# Mutations in a minibinder against a Burkholderiales RND transporter

The binder covers a surface of strands and loops on an RND transporter from Burkholderiales, where a methionine-rich stretch lies beside a group of mostly basic residues. The target sequence shown may represent a single domain.

Target: MKKLLTALSATLLAAAAFAQAALPAVEGEVRKIDTDAKKITLEHGDIPNLEMTGMTMVFRVKDPELLSKVKPGDKVRFTADKVDGALTVLSIEPEPAS

Starting binder, 89 residues: QHIDFKKVVKQVEEMGEEKVFQKMLPYFPEFFRKIGMDNIPEGKKEKQYRLFLENYLQWLAETADTLKDEDLEPVQREFIELLIKVLNQ

Predicted structure:
């Protein structure tokens, strides 16, 4: 049972990592971080894979450690998709300028 | 704090998301202009409005237990104010 859940989790993580590499990177700015709720508020450009125009939206984060890489005011590049019915940041990194 | 976020979530659940959307829809053009997000192509407005509403209602439902008025990001504040307005109509 634990091996099956681990294999399924590894498969989902590998698929998400592969999908993450194939997803378009989006520019944004961090508006708010809520570590307890594992959420990040981003003012972002268009997200083509979600057919979403530029907006300010609240995202779940897949990996809470992603939140430690950024702070409010940071310009970022990120990838996102719907996971379990919710907008979810899959990868995020600060841009070098500012 | 003076906003009872749990009560707001309960009111949304009782009214239903579709009815909330219909009540907010007349205000969305001005709302999105006020928050600087009014550059939505005409053919995509309803879809983007629904994505926004779905996202913010989900965020509110998931954070209402711990959310404090003083911690609202400006767009979150504008949304909450409009939501309360339409719930009381």
């Amino acid at each position: 049972m634990k091996k099956l859940l681990t294999a399924l989790s590894a498969t989902l993580l590998a698929a998400a990592a592969f999908a993450q590499a194939a997803l378009p990177a989006v520019e944004g700015e961090v508006r708010k971080i809520d570590t307890d709720a594992k959420k990040i508020t981003l003012e972002h450009g268009d997200i083509p894979n979600l057919e979403m125009t530029g907006m300010t939206m609240v995202f779940r984060v897949k990996d809470p450690e992603l939140l430690s890489k950024v702070k409010p005011g940071d310009k970022v590049r990120f990838t996102a998709d719907k996971v379990d019915g919710a907008l979810t940041v899959l990868s995020i990194e600060p841009e070098p300028a500012s | 704090q003076h906003i009872d976020f749990k009560k707001v979530v309960k009111q949304v659940e009782e009214m239903g998301e579709e009815k909330v959307f219909q009540k907010m829809l007349p205000y969305f053009p001005e709302f999105f202009r006020k928050i600087g997000m009014d550059n939505i192509p005409e053919g995509k407005k309803e879809k983007q409005y629904r994505l926004f509403l779905e996202n913010y209602l989900q965020w509110l439902a998931e954070t209402a237990d711990t959310l404090k008025d003083e911690d609202l990001e400006p767009v979150q504040r504008e949304f909450i104010e409009l939501l309360i307005k339409v719930l009381n109509q």

All structures and outcomes here are computed, so the verdicts reflect predicted interface scores and no measured affinity. Each mutant is built on and compared with the working design, the best so far, and its mutations are dropped unless stated otherwise. Residues belong to the binder unless marked as the target's.

## Pro74Val and Ile80Val

Pro74 and Ile80, both in helix 4, make no steady target contact. Replacing them is predicted to strengthen binding, and the mutant becomes the working design. Neither valine engages the target, so contacts do not explain the gain; an effect on the helix itself is possible.

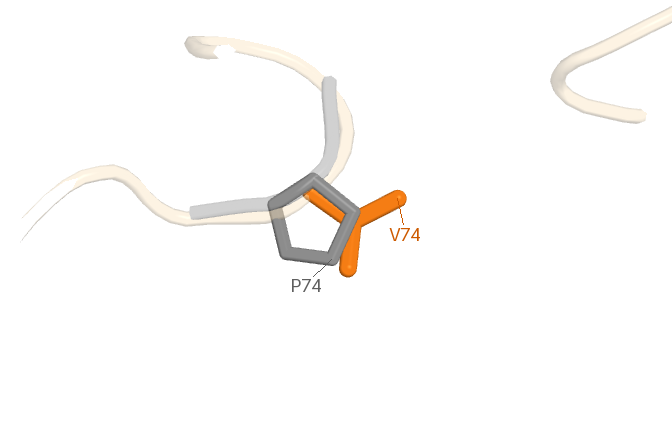
Pro74Val, with no target residue near enough to draw; close-ups show old side chains in gray, new ones in orange and target residues in blue. These views use one predicted model apiece and draw its polar contacts as dashes; the description keeps to bonds found in a majority of the models.

## Asn55Glu and Trp59Phe

In helix 3, Asn55 rests against target Met57, Val58 and Leu87 and hydrogen-bonds to the Val58 backbone, while Trp59 lies on the same valine. Predicted affinity is much lower. Phe59 keeps its contact and Glu55 forms a salt bridge with target Lys82, but the backbone bond and several neighboring contacts disappear. A carboxylate, lacking the amide's hydrogen-bond donor, may suit this strand poorly.

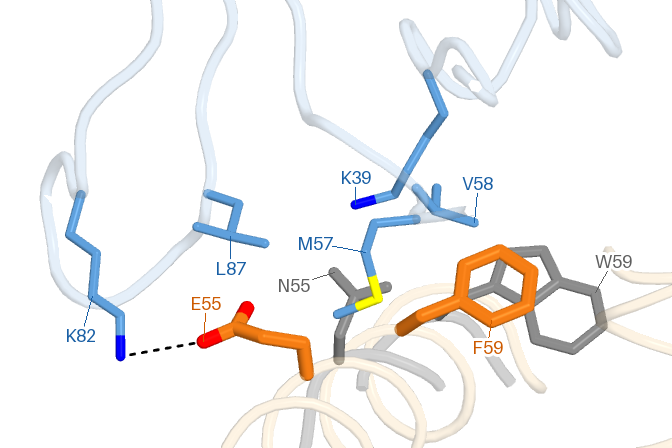
Asn55Glu and Trp59Phe with target Lys39, Met57, Val58, Lys82 and Leu87.

## Tyr56Thr and Val75Gln

Tyr56 in helix 3 hydrogen-bonds to the target Thr56 backbone and lies against target Met57 and Val58; Val75 in helix 4 touches that threonine. The mutant is far inferior by the score. Gln75 gains a hydrogen bond to the threonine, but the binder's new Thr56 only grazes target Met57, and Gln76 loses both its hydrogen bonds. Position 56 may need more reach.

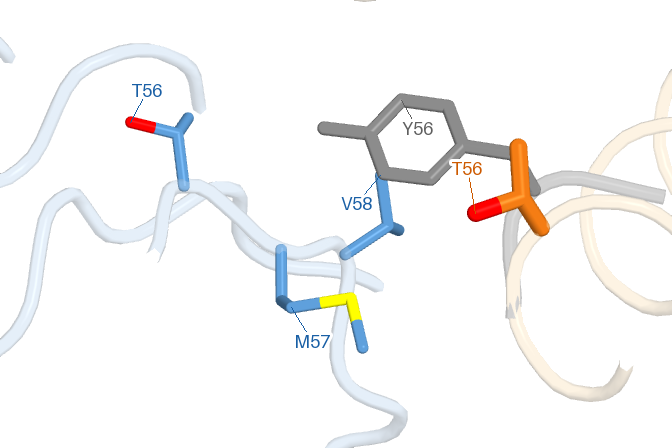
Tyr56Thr with target Thr56, Met57 and Val58.

## Gln58Ser and Gln76Lys

Gln58 in helix 3 touches target Ala86, and Gln76 in helix 4 hydrogen-bonds to target Lys32 and Thr41. The pair is predicted to weaken binding sharply. Ser58 makes no steady contact, Lys76 retains only the threonine, and Glu73 comes away from target Arg31 and Lys32. Added positive charge plausibly disturbs this basic patch.

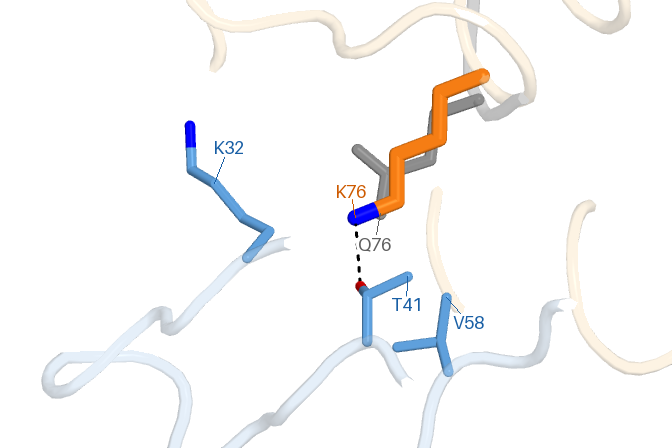
Gln76Lys with target Lys32, Thr41 and Val58.

## Thr63Asp and Asp69Glu

Thr63 in helix 3 sits against target Lys39, whereas loop residue Asp69 has no steady partner. Predicted affinity is higher, and both mutations enter the working design. Asp63 adds a salt bridge to that lysine, which may outweigh the nearby negative charge of target Asp34. Glu69 stays off the interface, although its contribution cannot be separated.

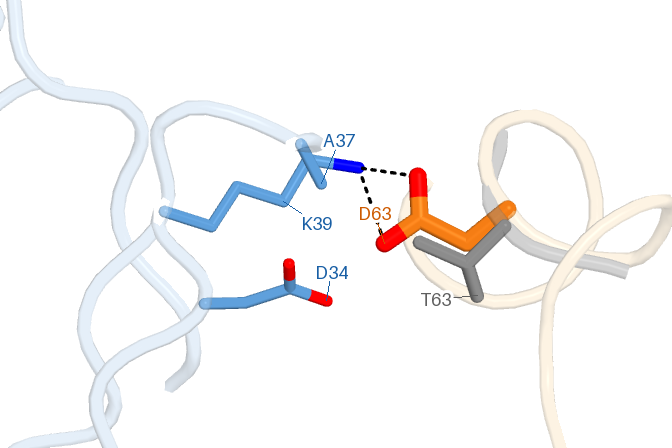
Thr63Asp with target Asp34, Ala37 and Lys39.

## Asp63Asn and Glu73Asp

Asp63 pairs with target Lys39, while loop residue Glu73 forms a salt bridge with target Arg31 and touches target Lys32 and Thr41. By the score, this mutant is greatly inferior. Both replacements make only marginal contact, and Gln76 loses its bond to target Thr41. Neutralizing one acid and shortening the other removes two salt bridges, the likely cause.

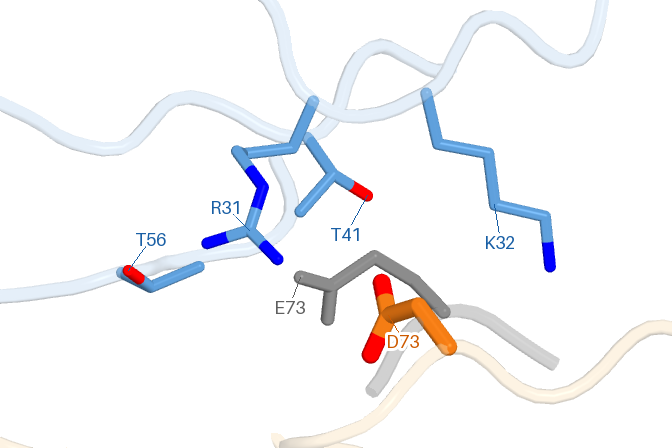
Glu73Asp with target Arg31, Lys32, Thr41 and Thr56.

## Leu67Trp and Glu73Asp

Leu67, in a loop, has no steady contact, and Glu73 bridges to target Arg31. A large drop in affinity is predicted. Trp67 reaches target Lys32, but the arginine bridge and the bond from Gln76 to target Thr41 are again missing. Aspartate appears too short here, and the tryptophan may carry its own cost.

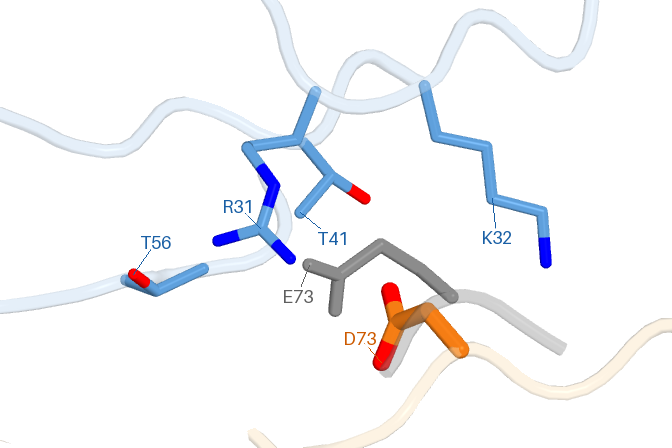
Glu73Asp in this mutant, beside target Arg31, Lys32, Thr41 and Thr56.

## Glu54Asp and Asn55Ser

On helix 3, Glu54 forms a salt bridge with target Lys82, and Asn55 bonds to the target Val58 backbone. These mutations are predicted to weaken binding considerably. Both interactions vanish, leaving Asp54 and Ser55 only brushing the surface. Together with Asn55Glu, this suggests that asparagine's length and amide both matter, though neither mutant isolates the position.

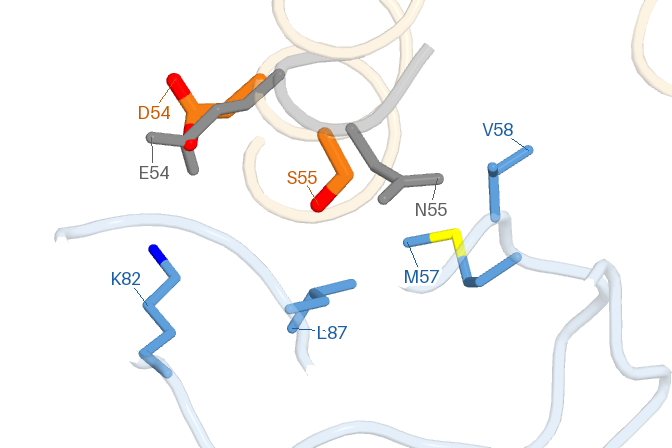
Asn55Ser and Glu54Asp with target Met57, Val58, Lys82 and Leu87.

## Pro41Ala and Gln58Leu

Loop residue Pro41 grazes target Thr53, and Gln58 now only skims target Arg60, Gly85 and Ala86. Predicted affinity is lower. Leu58 settles against target Ala86, but Ala41 has no steady contact and Phe32 leaves target Met55. Removing proline may loosen the loop, though the cause is uncertain.

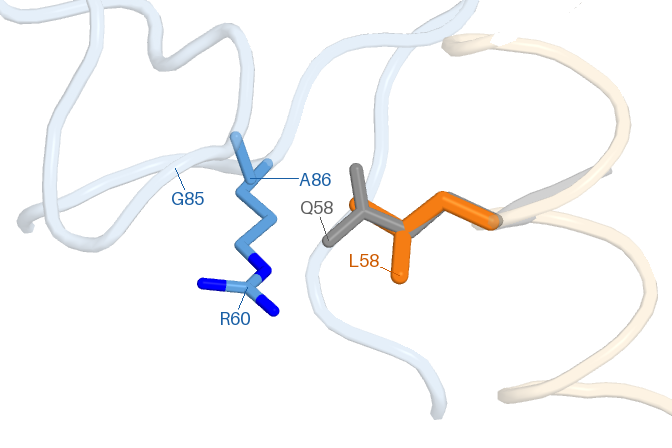
Gln58Leu with target Arg60, Gly85 and Ala86.

## Gln48Asn and Glu73Asp

Gln48 in helix 3 hydrogen-bonds to target Glu51 and Thr53 and lies against target Met52; Glu73 pairs with target Arg31. The mutant is inferior by the score. Asn48 holds only the threonine, and Asp73 again misses the arginine. Each side chain keeps its chemistry but loses a methylene, which points to insufficient reach.

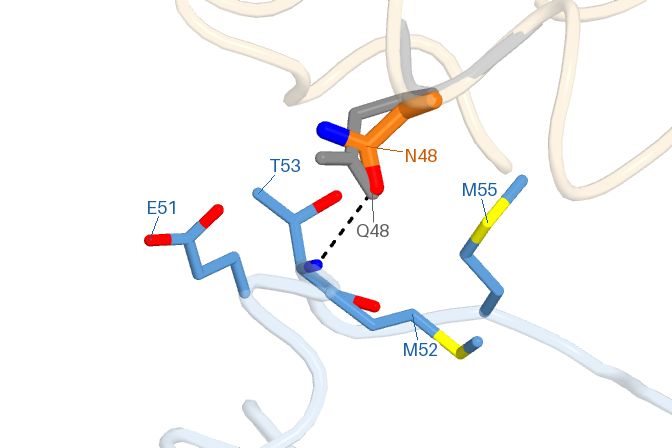
Gln48Asn with target Glu51, Met52, Thr53 and Met55.

## Glu62Tyr and Glu73Phe

Glu62 in helix 3 forms salt bridges with target Lys39 and Arg60, as Glu73 does with target Arg31. Predicted affinity is far lower. The mutant cannot be placed reliably on the target, so its contacts are unknown. Losing two acids that face basic residues is a reasonable explanation.

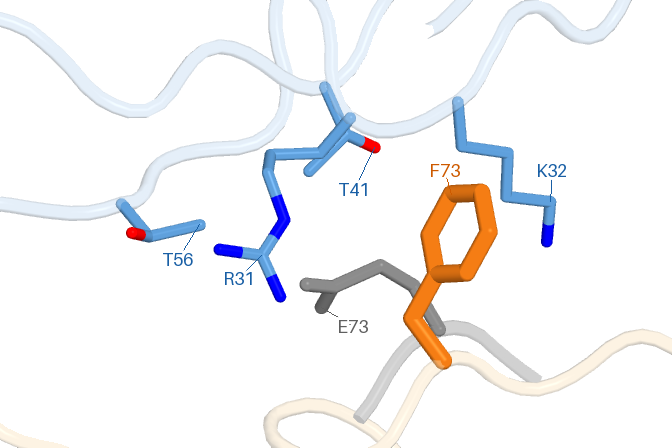
Glu73Phe overlaid on the working design's pose, with target Arg31, Lys32, Thr41 and Thr56.

## Lys47Arg and Leu67Met

Lys47 in helix 3 pairs with target Glu51, while Leu67 lacks a steady partner. Predicted binding is essentially unchanged, and the working design stands. Arg47 preserves the salt bridge and adds backbone hydrogen bonds to target Leu50 and Glu51; Met67 stays off the surface. Either positive side chain seems adequate.

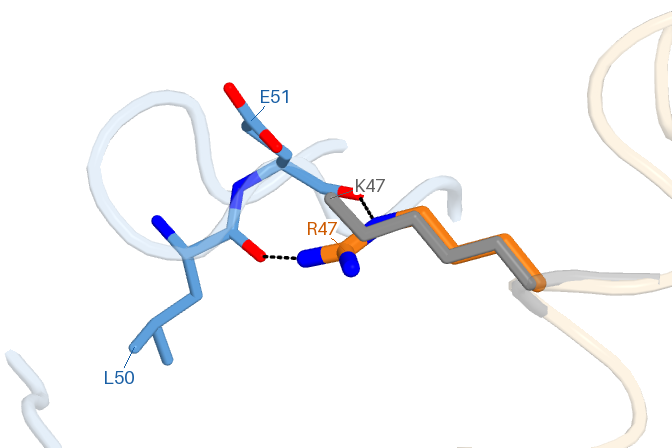
Lys47Arg with target Leu50 and Glu51.

## Ile35Phe and Tyr56His

Ile35 in helix 2 makes no steady contact, while Tyr56 spans target Thr56, Met57 and Val58 and bonds to the threonine's backbone. The mutant is superior by the score and becomes the working design. His56 retains only target Met57, and Phe35 does not engage the target, so contacts leave the gain unexplained. Tyrosine's hydrogen bond appears dispensable, and a ring may supply the packing that threonine lacked.

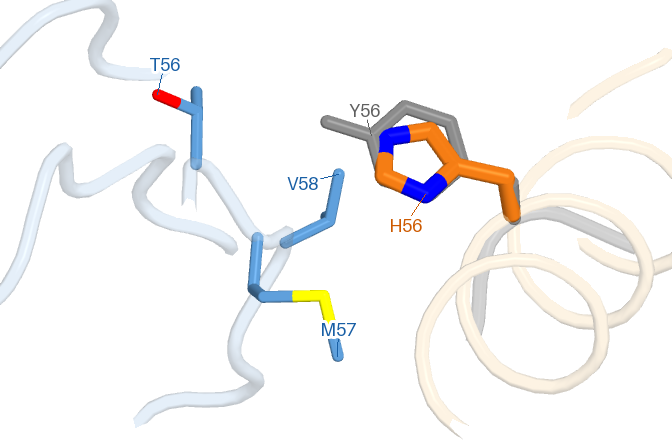
Tyr56His with target Thr56, Met57 and Val58.

## Leu51Phe and Val75Ser

Leu51 in helix 3 rests on target Met52, and Val75 on target Thr56. The score is about level, so neither mutation is kept. Phe51 maintains the methionine contact, whereas Ser75 scarcely reaches the threonine. Both positions seem to allow some variation, unless opposing effects cancel.

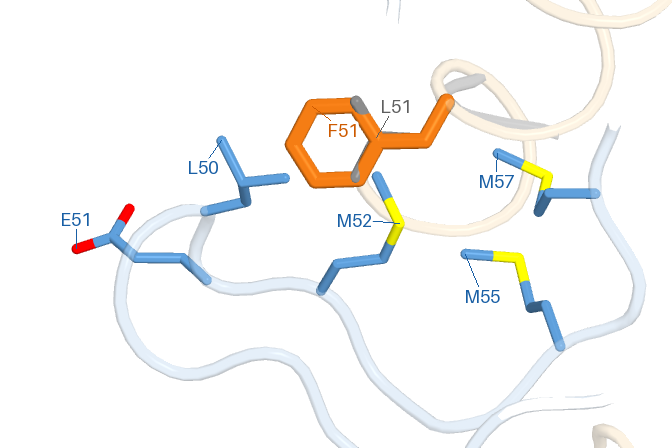
Leu51Phe with target Leu50, Glu51, Met52, Met55 and Met57.

## Met37Tyr and Asp63Trp

Loop residue Met37 lies against target Met55 and Thr56, and Asp63 pairs with target Lys39. The combination is predicted to weaken binding greatly. Tyr37 bonds to the target Thr56 backbone, and Trp63 spreads over target Lys39, Val58 and Arg60. However, the salt bridge goes, as do contacts from Phe32, Gln48 and Leu51 to target methionines. Added bulk probably compensates poorly for these losses.

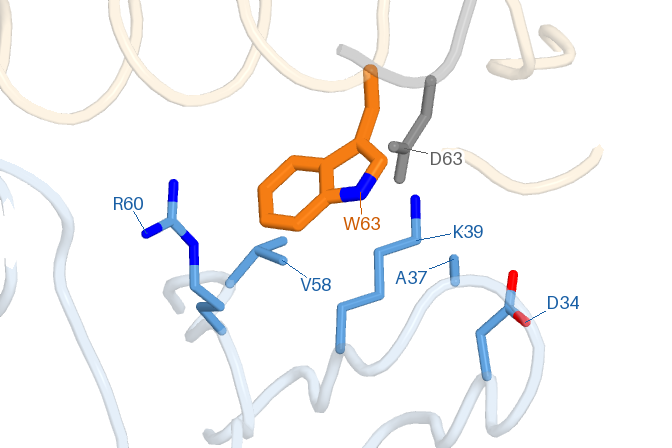
Asp63Trp with target Asp34, Ala37, Lys39, Val58 and Arg60.

## Gln48Lys and Phe52Arg

Gln48 hydrogen-bonds to target Glu51 and Thr53, while Phe52, a turn further along helix 3, covers target Met55 and Met57. Predicted affinity falls steeply. The binder shifts: Lys48 retains only target Glu51, and Arg52 bonds to target Thr53 and Gly54 but leaves Met57. Asn55 also loses its backbone bond. Charged groups likely fit poorly among these methionines.

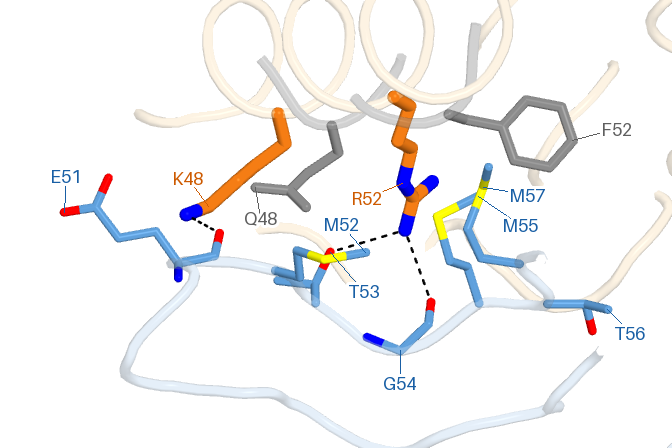
Gln48Lys and Phe52Arg with the target stretch from Glu51 to Met57.

## Gln58His and Leu67Phe

Gln58 lightly touches target Arg60, Gly85 and Ala86, and Leu67 now grazes target Lys32. The mutant is inferior by the score. Neither ring makes steady contact, while Phe32 loses target Met55 and Gln76 its bond to target Lys32. The cost may therefore be indirect.

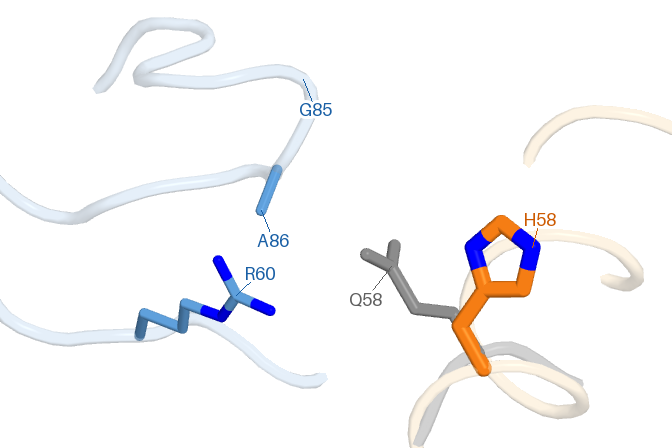
Gln58His with target Arg60, Gly85 and Ala86.

## The final design

The best design carries Ile35Phe, Tyr56His, Thr63Asp, Asp69Glu, Pro74Val and Ile80Val. It is far superior to the start by the score, and its interface is predicted with confidence.

Final binder: QHIDFKKVVKQVEEMGEEKVFQKMLPYFPEFFRKFGMDNIPEGKKEKQYRLFLENHLQWLAEDADTLKEEDLEVVQREFVELLIKVLNQ

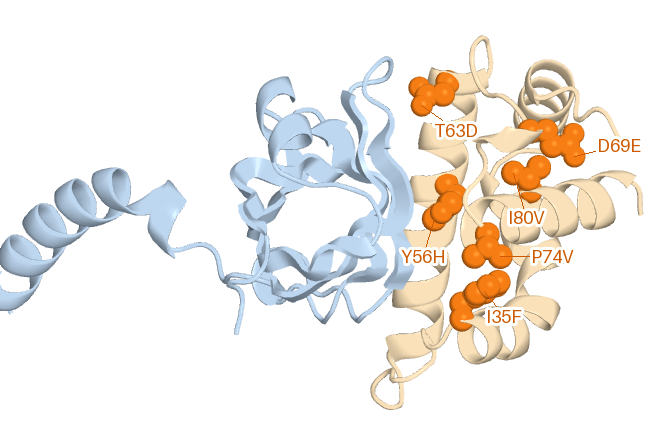
The final complex, with the target in pale blue, the binder in pale orange and side chains that differ from the start as orange spheres.

## What the predictions favor

Because mutations came in pairs, preferences at single positions remain inferences. The predictions favor acids facing the target's basic residues: Glu62 and Asp63 at target Lys39, Glu62 also at target Arg60, and the longer glutamate at position 73 for target Arg31. Position 47 suits lysine or arginine opposite target Glu51.

Target Met52, Met55 and Met57 call for nonpolar cover from Phe32, Met37, Phe52 and leucine or phenylalanine at 51, with a ring such as histidine at 56. Trp59 covers target Val58. Neutral amides of suitable length supply hydrogen bonds: Gln48 to target Glu51 and Thr53, Asn55 to the target Val58 backbone, and Gln76 to target Lys32 and Thr41.

The predictions argue against shortening the polar side chains at 48, 55 and 73, replacing the interface acids with neutral or aromatic residues, and introducing positive charge among the target methionines or beside target Lys32. Extra contacts at peripheral positions 58 and 67 bring no predicted benefit in the pairs tried.